The site on phosphoglycolate phosphatase from Faecalibaculum posed an awkward chemical problem: a few hydrophobic side chains lay among many charged ones, mostly acidic. A binder had to cover the former without stranding the latter away from water. All structures and binding effects described here were computed, not measured.

Target sequence: MADLILFDLDGTLTDPEEGITNSVVHALQTYGIQEFPSRCRRFIGPPLGPELQAVYGVDPVESVLRFREYFEQKGIYENKLYPDTVSVLKALREAGKTLVVATSKPLVFAERILNHFGIRQYFDGVFGATLDESKVLKSEIIADALAAFETRPAIMVGDRLHDIQGAAENGIPSVGLLSGFGSRQELESAGADYIRTSLTDALDLLLTAPEPLRAPEDGLNRSRT

Starting minibinder, 63 residues: MDLDMPPLDTLEDFLAWLRREYAEEAAENGTPGPEEDPEGFRRVLLRYYERWEEALYERRRAR

The predicted pose of the binder on its target:
Amino acid sequence: MADLILFDLDGTLTDPEEGITNSVVHALQTYGIQEFPSRCRRFIGPPLGPELQAVYGVDPVESVLRFREYFEQKGIYENKLYPDTVSVLKALREAGKTLVVATSKPLVFAERILNHFGIRQYFDGVFGATLDESKVLKSEIIADALAAFETRPAIMVGDRLHDIQGAAENGIPSVGLLSGFGSRQELESAGADYIRTSLTDALDLLLTAPEPLRAPEDGLNRSRT
Amino acid sequence: MDLDMPPLDTLEDFLAWLRREYAEEAAENGTPGPEEDPEGFRRVLLRYYERWEEALYERRRAR
């Protein structure tokens, strides 16, 4: 039974599509770049600055500051809970699970969102990125959460490849959710241990025993060092 | 680098001011400007952005 459950925020507990895409459109517009919000869904999940640089050639630090002009005032609240978020969190708390958020979103914004929706109370901890994105990788954020809770049996729940890879790098199993922004192919290619359509569809799994750590099948013993 | 930051009301004003001040100091010191050392400029940008945002917030709460 997994005692610790780590959740991504965007695309897992909340649907931030409106806020994030509007904030990207704003940032691009300040550079004179026109873009439709529907083409900005790719920016939900990965570290924002590097992705904007890769796609549009804009500065990865400056563009994030321009994004935040809109995000801090309006975009942060252009957000929705998934319909099953509260009921699943309640069920897991009633079962005695330790729940944490592990997000690549800046911690200060993640806390605001959780308080806005009145769901902060369900979490024993919140782990997020720094504002300057010096800590933004999912693997680092998951490692912080595991250290804080003494690396008990744990599982990561997320909707993008970064959630899956971050879990694998920390030696814990993962659940990929199709309800968010990642495709089945993305989650499978990243090596998700489980794929479910929603938090509800993952609930029975999260209430039961965690999967053991995966080991190389080729008989190699290099991981000790 | 330690700059005396004036009151700046918009992000665009802040960015223009900082880029100008960085370039002027670089020229005085014979070091790369913001276009030639974007990584160096980004570190200074983040440092002064936090100060600017805090100062802006305090000015908007005060009369």
């Amino acid at each position: 039974m997994a005692d610790l459950i780590l959740f991504d925020l965007d695309g897992t507990l909340t649907d931030p599509e409106e806020g994030i895409t509007n904030s990207v459109v704003h940032a691009l517009q300040t550079y004179g770049i026109q873009e439709f919000p529907s083409r900005c869904r790719r920016f939900i999940g990965p570290p924002l600055g590097p992705e904007l640089q890769a796609v549009y050639g804009v500065d990865p630090v400056e563009s994030v500051l321009r994004f935040r002009e809109y995000f801090e005032q309006k975009g942060i609240y252009e957000n929705k809970l998934y319909p099953d978020t509260v009921s699943v969190l309640k069920a897991l708390r009633e079962a005695g699970k330790t729940l944490v958020v592990a997000t690549s979103k800046p911690l200060v914004f993640a806390e605001r969102i959780l308080n806005h929706f009145g769901i902060r109370q369900y979490f024993d901890g919140v782990f997020g990125a720094t504002l300057d994105e010096s800590k933004v990788l999912k693997s680092e954020i998951i490692a912080d959460a595991l250290a804080a809770f003494e690396t008990r049996p744990a599982i990561m729940v997320g909707d993008r490849l970064h959630d899956i890879q971050g879990a694998a790098e920390n030696g814990i199993p993962s659940v990929g959710l199709l309800s968010g922004f990642g495709s089945r192919q993305e989650l499978e290619s990243a090596g998700a241990d489980y794929i479910r359509t929603s938090l509800t569809d993952a609930l029975d799994l999260l209430l039961t025993a965690p999967e053991p750590l995966r080991a190389p099948e080729d008989g190699l013993n290099r991981s000790r060092t | 680098m330690d700059l005396d930051m004036p009151p700046l009301d918009t992000l665009e004003d802040f960015l223009a001011w900082l880029r100008r001040e960085y370039a002027e100091e670089a020229a005085e010191n014979g070091t790369p400007g913001p276009e030639e050392d974007p990584e160096g400029f980004r570190r200074v940008l983040l440092r002064y952005y936090e100060r600017w945002e805090e100062a802006l917030y305090e000015r908007r709460r005060a009369r």

Two binder helices faced the site. Helix 1 lay against the target's Glu62, Leu65, Arg66 and Glu69, while helix 2 ran from its Asp59 past Val61 and Leu65 toward Glu72. This design was the first lead.

## Trial 1: L11F

The binder's Leu11, on helix 1, rested against the target's Leu65, Arg66 and Glu69. Against the current lead, L11F was predicted to bind more weakly. The phenylalanine kept the first two contacts but lost Glu69, suggesting that a flat ring fitted less well than a branched chain. Leucine stayed.

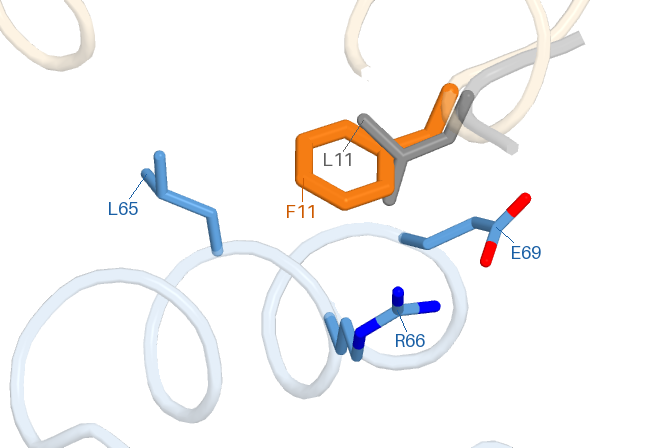
L11F beside target Leu65, Arg66 and Glu69, with the old side chain gray, the new one orange and target residues blue. Throughout, dashed lines are the polar contacts of just the one model drawn; the text goes by what most predictions agree on, which may be fewer bonds.

## Trial 2: Y49F

On helix 2, the binder's Tyr49 touched target Leu65. With Y49F included, the binder was predicted to fall far short of the current lead. No reliable bound arrangement emerged. Only the hydroxyl had been removed, so it apparently mattered, although the starting contacts did not explain why.

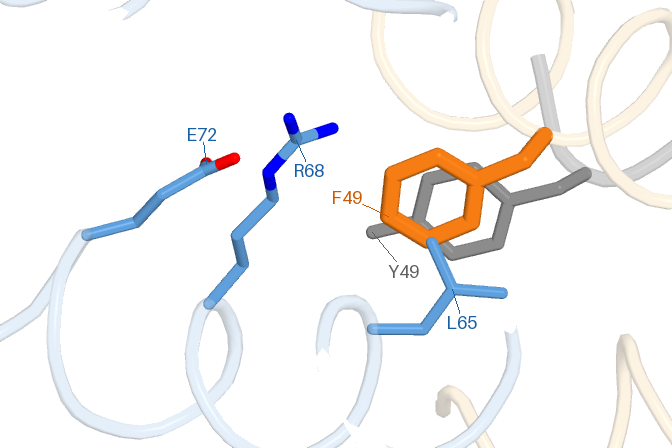
Y49F with target Leu65, Arg68 and Glu72.

## Trial 3: R42H/Y49W

The binder's Arg42, on helix 2, formed a salt bridge with target Asp59 and lay along Pro60 and Val61; binder Tyr49 met target Leu65. In silico, R42H/Y49W sharply lowered affinity. The variant could not be placed with confidence. Histidine, shorter and mostly neutral, may have given up the salt bridge, or tryptophan may have been too bulky.

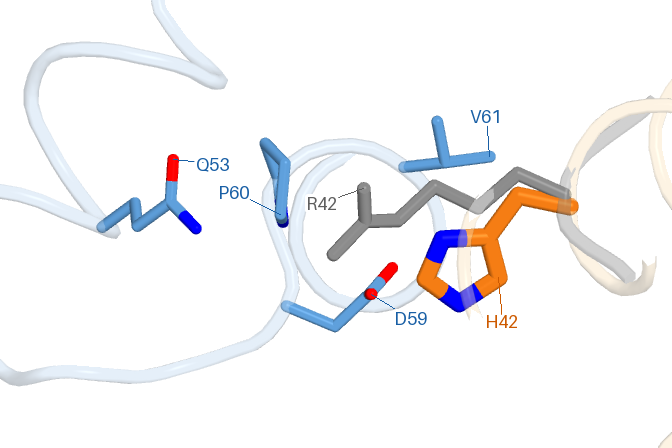
R42H, overlaid on the earlier pose, with target Gln53, Asp59, Pro60 and Val61.

## Trial 4: L46Y

Leu46, on the binder's helix 2, sat between target Val61 and the loop residue Asp132. For L46Y, expected binding was far weaker than the current lead's. There was no trustworthy pose to inspect, but a long, rigid ring may have overfilled the space.

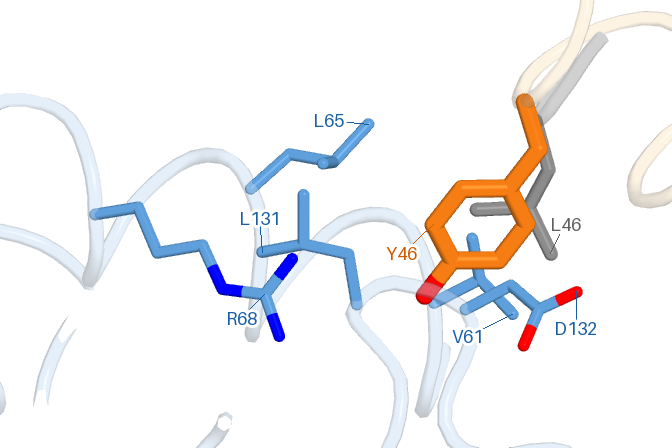
L46Y among target Val61, Leu65, Arg68, Leu131 and Asp132.

## Trial 5: E12V/L45P

The binder's Glu12, on helix 1, paired with target Arg66, and its Leu45, on helix 2, covered target Val61 and Leu65. The computed verdict on E12V/L45P was severely detrimental. The binding geometry became uncertain. Valine cannot form a salt bridge, and proline interrupts a helix's backbone hydrogen bonds, so either could have been responsible.

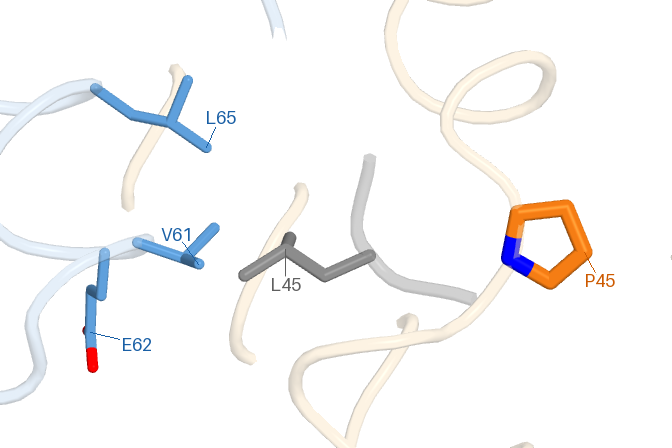
L45P, overlaid on the earlier pose, with target Val61, Glu62 and Leu65.

## Trial 6: L15R/E53M

Binder Leu15, on helix 1, touched target Glu62, while binder Glu53, on helix 2, sat near the similarly charged target Glu72. Compared with the current lead, L15R/E53M was about equivalent in predicted binding.

The new arginine formed a salt bridge with Glu62 but approached the target's positive Arg66, and the methionine settled against target Glu72 and Phe109. Binder Tyr49, Tyr57 and Arg60 gained contacts, whereas binder Leu45 lost both its partners and Arg42 left target Pro60. Gains and losses may have cancelled. The starting design remained the lead.

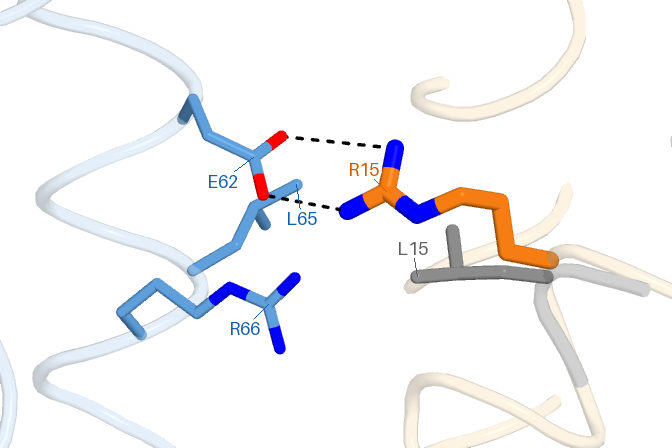
L15R with target Glu62, Leu65 and Arg66, the old binder overlaid on the new pose.

## Trial 7: E53Y

Here the binder's Glu53, with its carboxylate near target Glu72, was mutated alone. With E53Y in place, the binder was predicted to outbind the current lead by a wide margin, and this variant took over.

The tyrosine nestled against target Glu72, Phe109 and Leu131 and hydrogen-bonded to Arg112. Binder Leu46 also reached target Glu133, and binder Arg60 paired with target Glu72 and touched Gln73. The gain probably came from replacing a repulsive charge with a side chain that served both hydrophobic and polar neighbours.

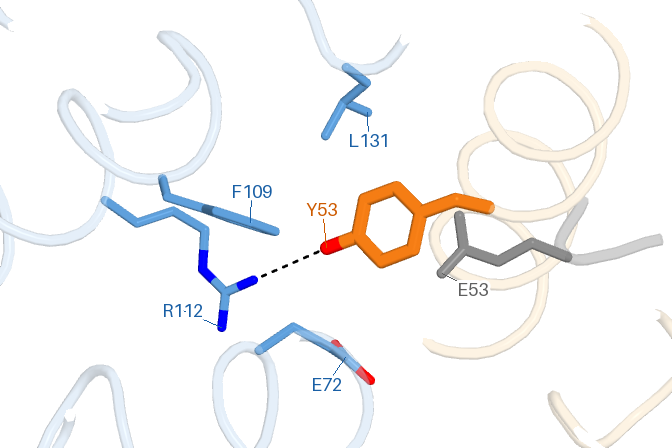
E53Y with target Glu72, Phe109, Arg112 and Leu131.

## Trial 8: E12D/F41Y

Binder Glu12 held the salt bridge to target Arg66, while Phe41, on binder helix 2, had no persistent target contact. In the calculations, E12D/F41Y raised affinity, and both mutations were carried forward. The aspartate kept the bridge, and the tyrosine still had no steady partner. A shorter acid may lose less freedom on pairing, but the contacts did not explain the gain or assign it to either mutation.

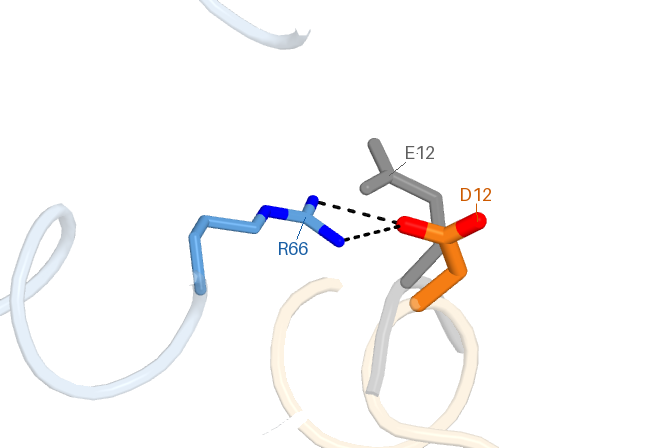
E12D with target Arg66.

## Trial 9: P7V

Pro7 lay in a binder loop, with no lasting contact with the target. Binding of P7V was expected to be on par with the current lead's. Valine found no partner either, consistent with a position outside the interface, and proline was retained.

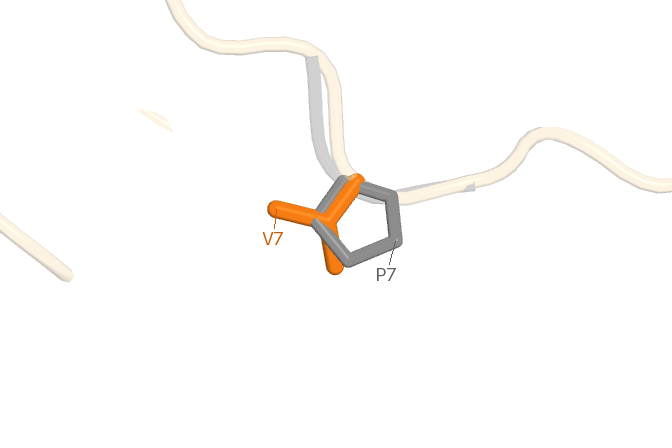
P7V, with no target residue close enough to be drawn.

## Trial 10: Y53N

In the current lead, binder Tyr53 hydrogen-bonded to both target Glu72 and Arg112 and leaned on Phe109 and Leu131. Modelling judged Y53N strongly detrimental. The asparagine only grazed Glu72, and binder Leu46, Tyr57 and Arg60 lost their respective links to target Glu133, Arg112 and Glu72. Having a neutral residue here was apparently not enough without the ring's reach and surface.

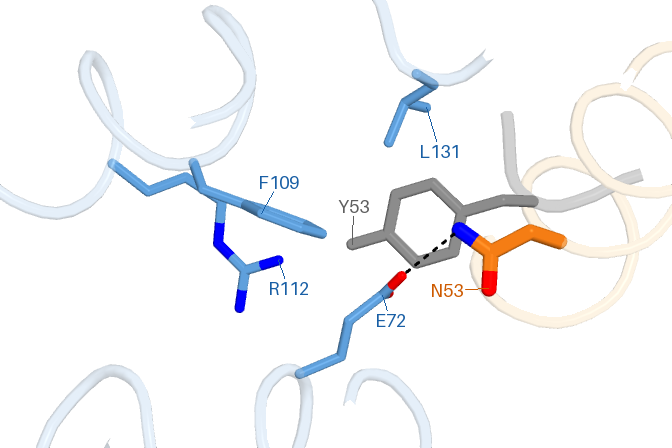
Y53N with target Glu72, Phe109, Arg112 and Leu131.

## Trial 11: Y53K/R60L

The binder's Tyr53 and Arg60, two turns apart on helix 2, both engaged target Glu72, and the arginine also touched Gln73. Next to the current lead, Y53K/R60L was far weaker in predicted binding.

The lysine formed a salt bridge with Glu72 but kept none of tyrosine's other partners, and the leucine made no steady contact. Binder Leu11, Leu46 and Tyr49 also lost packing. The new charge pair seemingly could not repay these combined losses.

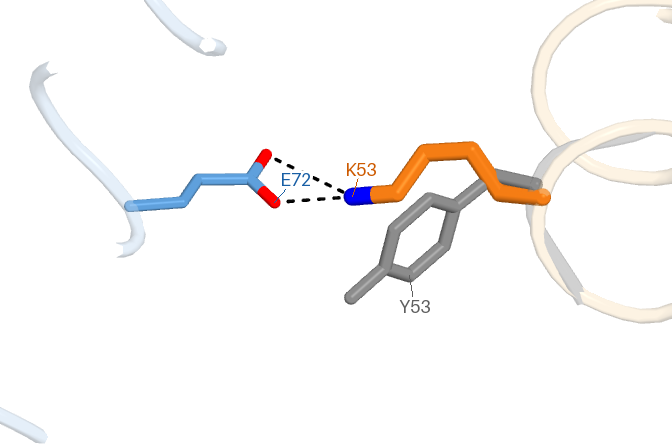
Y53K with target Glu72, the old binder overlaid on the new pose.

## Trial 12: R42Y/L46M

Binder Arg42 bridged to target Asp59 and lay along Pro60 and Val61; binder Leu46 touched target Val61, Asp132 and Glu133. As long as it carried R42Y/L46M, the binder was predicted to underperform the current lead.

The tyrosine kept Val61, lost Pro60 and offered Asp59 a hydrogen bond. The methionine added target Leu65, while binder Leu45 slipped off Val61. Losing the salt bridge was a plausible cause, though neither mutation was tested alone.

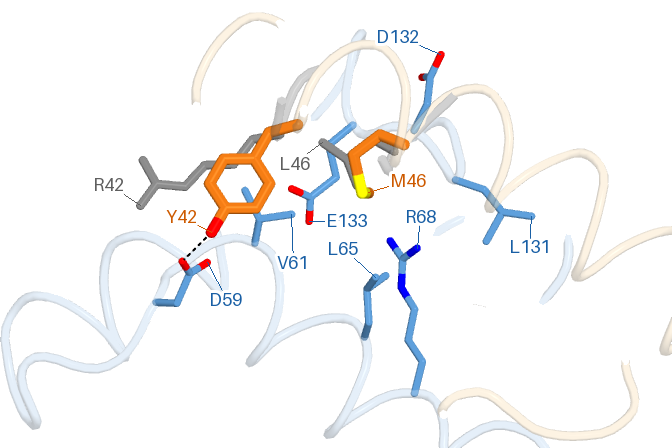
R42Y/L46M with target Asp59, Val61, Leu65, Asp132 and Glu133.

## Trial 13: D12E/E50R

Binder Asp12 paired with target Arg66. Glu50, on binder helix 2, lay against target Leu131 and Asp132, acid beside acid. In silico, D12E/E50R lowered affinity.

The contacts did not account for this: the glutamate kept its bridge, and the arginine kept the packing and gained a bridge to Asp132. A preference for aspartate at binder position 12 would fit both this result and trial 8, but a second mutation clouded each comparison.

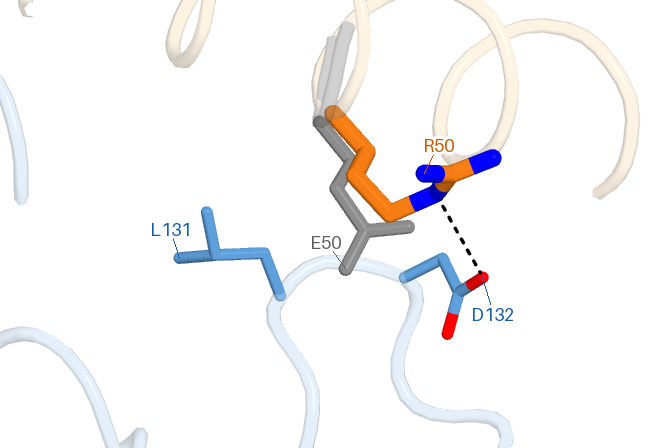
E50R with target Leu131 and Asp132.

## Trial 14: R60L

The binder's Arg60, which paired with target Glu72 and touched Gln73, was now mutated alone. For R60L, expected binding was weaker than the current lead's. The leucine held neither partner, binder Tyr53 lost target Phe109 and its hydrogen bond to Arg112, and binder Tyr57 also left Arg112. The arginine probably anchored this end of the helix. The steeper drop in trial 11 suggested that Y53K had carried its own cost.

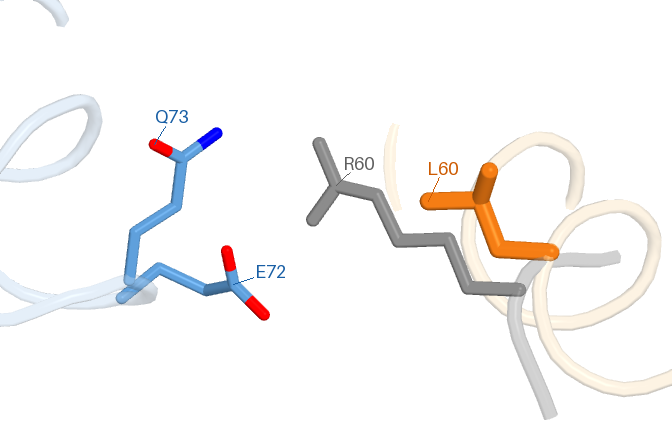
R60L with target Glu72 and Gln73.

## Trial 15: L11Q

The binder's Leu11 still rested on target Leu65, Arg66 and Glu69. The predicted effect of L11Q was heavily detrimental. The glutamine hydrogen-bonded to Glu69 and the Leu65 backbone but lost Arg66, and binder Asp12 came near the negative Glu69. The new bonds probably did not repay the cost of dehydrating an amide and giving up leucine's hydrophobic fit.

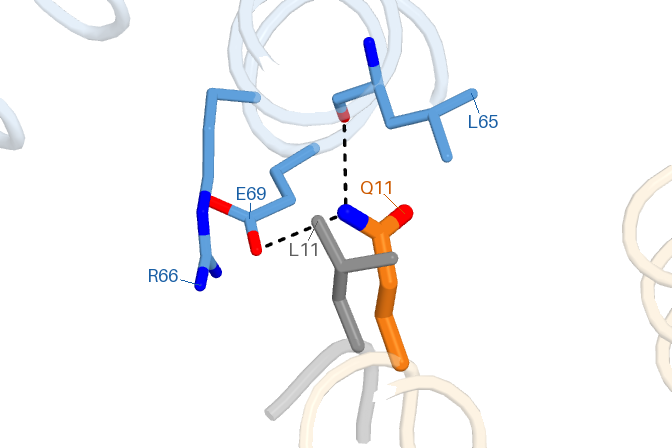
L11Q with target Leu65, Arg66 and Glu69.

## What the predictions favored

The best design came from trial 8. It carried E12D/F41Y/E53Y and was predicted to bind far better than the start, with a confidently modelled interface.

Final sequence: MDLDMPPLDTLDDFLAWLRREYAEEAAENGTPGPEEDPEGYRRVLLRYYERWYEALYERRRAR

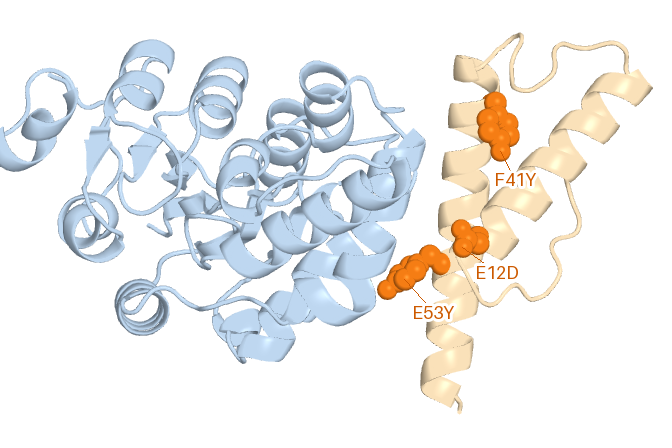
The final complex, with the target pale blue, the binder pale orange and the E12D/F41Y/E53Y side chains as orange spheres.

The predictions favored a hydrophobic centre, with binder leucines 11, 45 and 46 and Tyr49, hydroxyl included, covering target Val61 and Leu65. The clearest gain came from tyrosine at binder position 53, whose ring met target Phe109 and Leu131 while its hydroxyl reached charged neighbours. Around these sat complementary charges: binder Arg42 for target Asp59, binder Arg60 for target Glu72, and an acid at binder position 12, possibly best as aspartate, for target Arg66.

On the binder, the predictions argued against phenylalanine or glutamine at 11, tyrosine at 46, phenylalanine at 49, an acid or small amide at 53, and leucine at 60. Proline within helix 2 was also suspect. An added hydrogen bond or salt bridge was no guarantee of better predicted binding, especially where packing was lost along the way.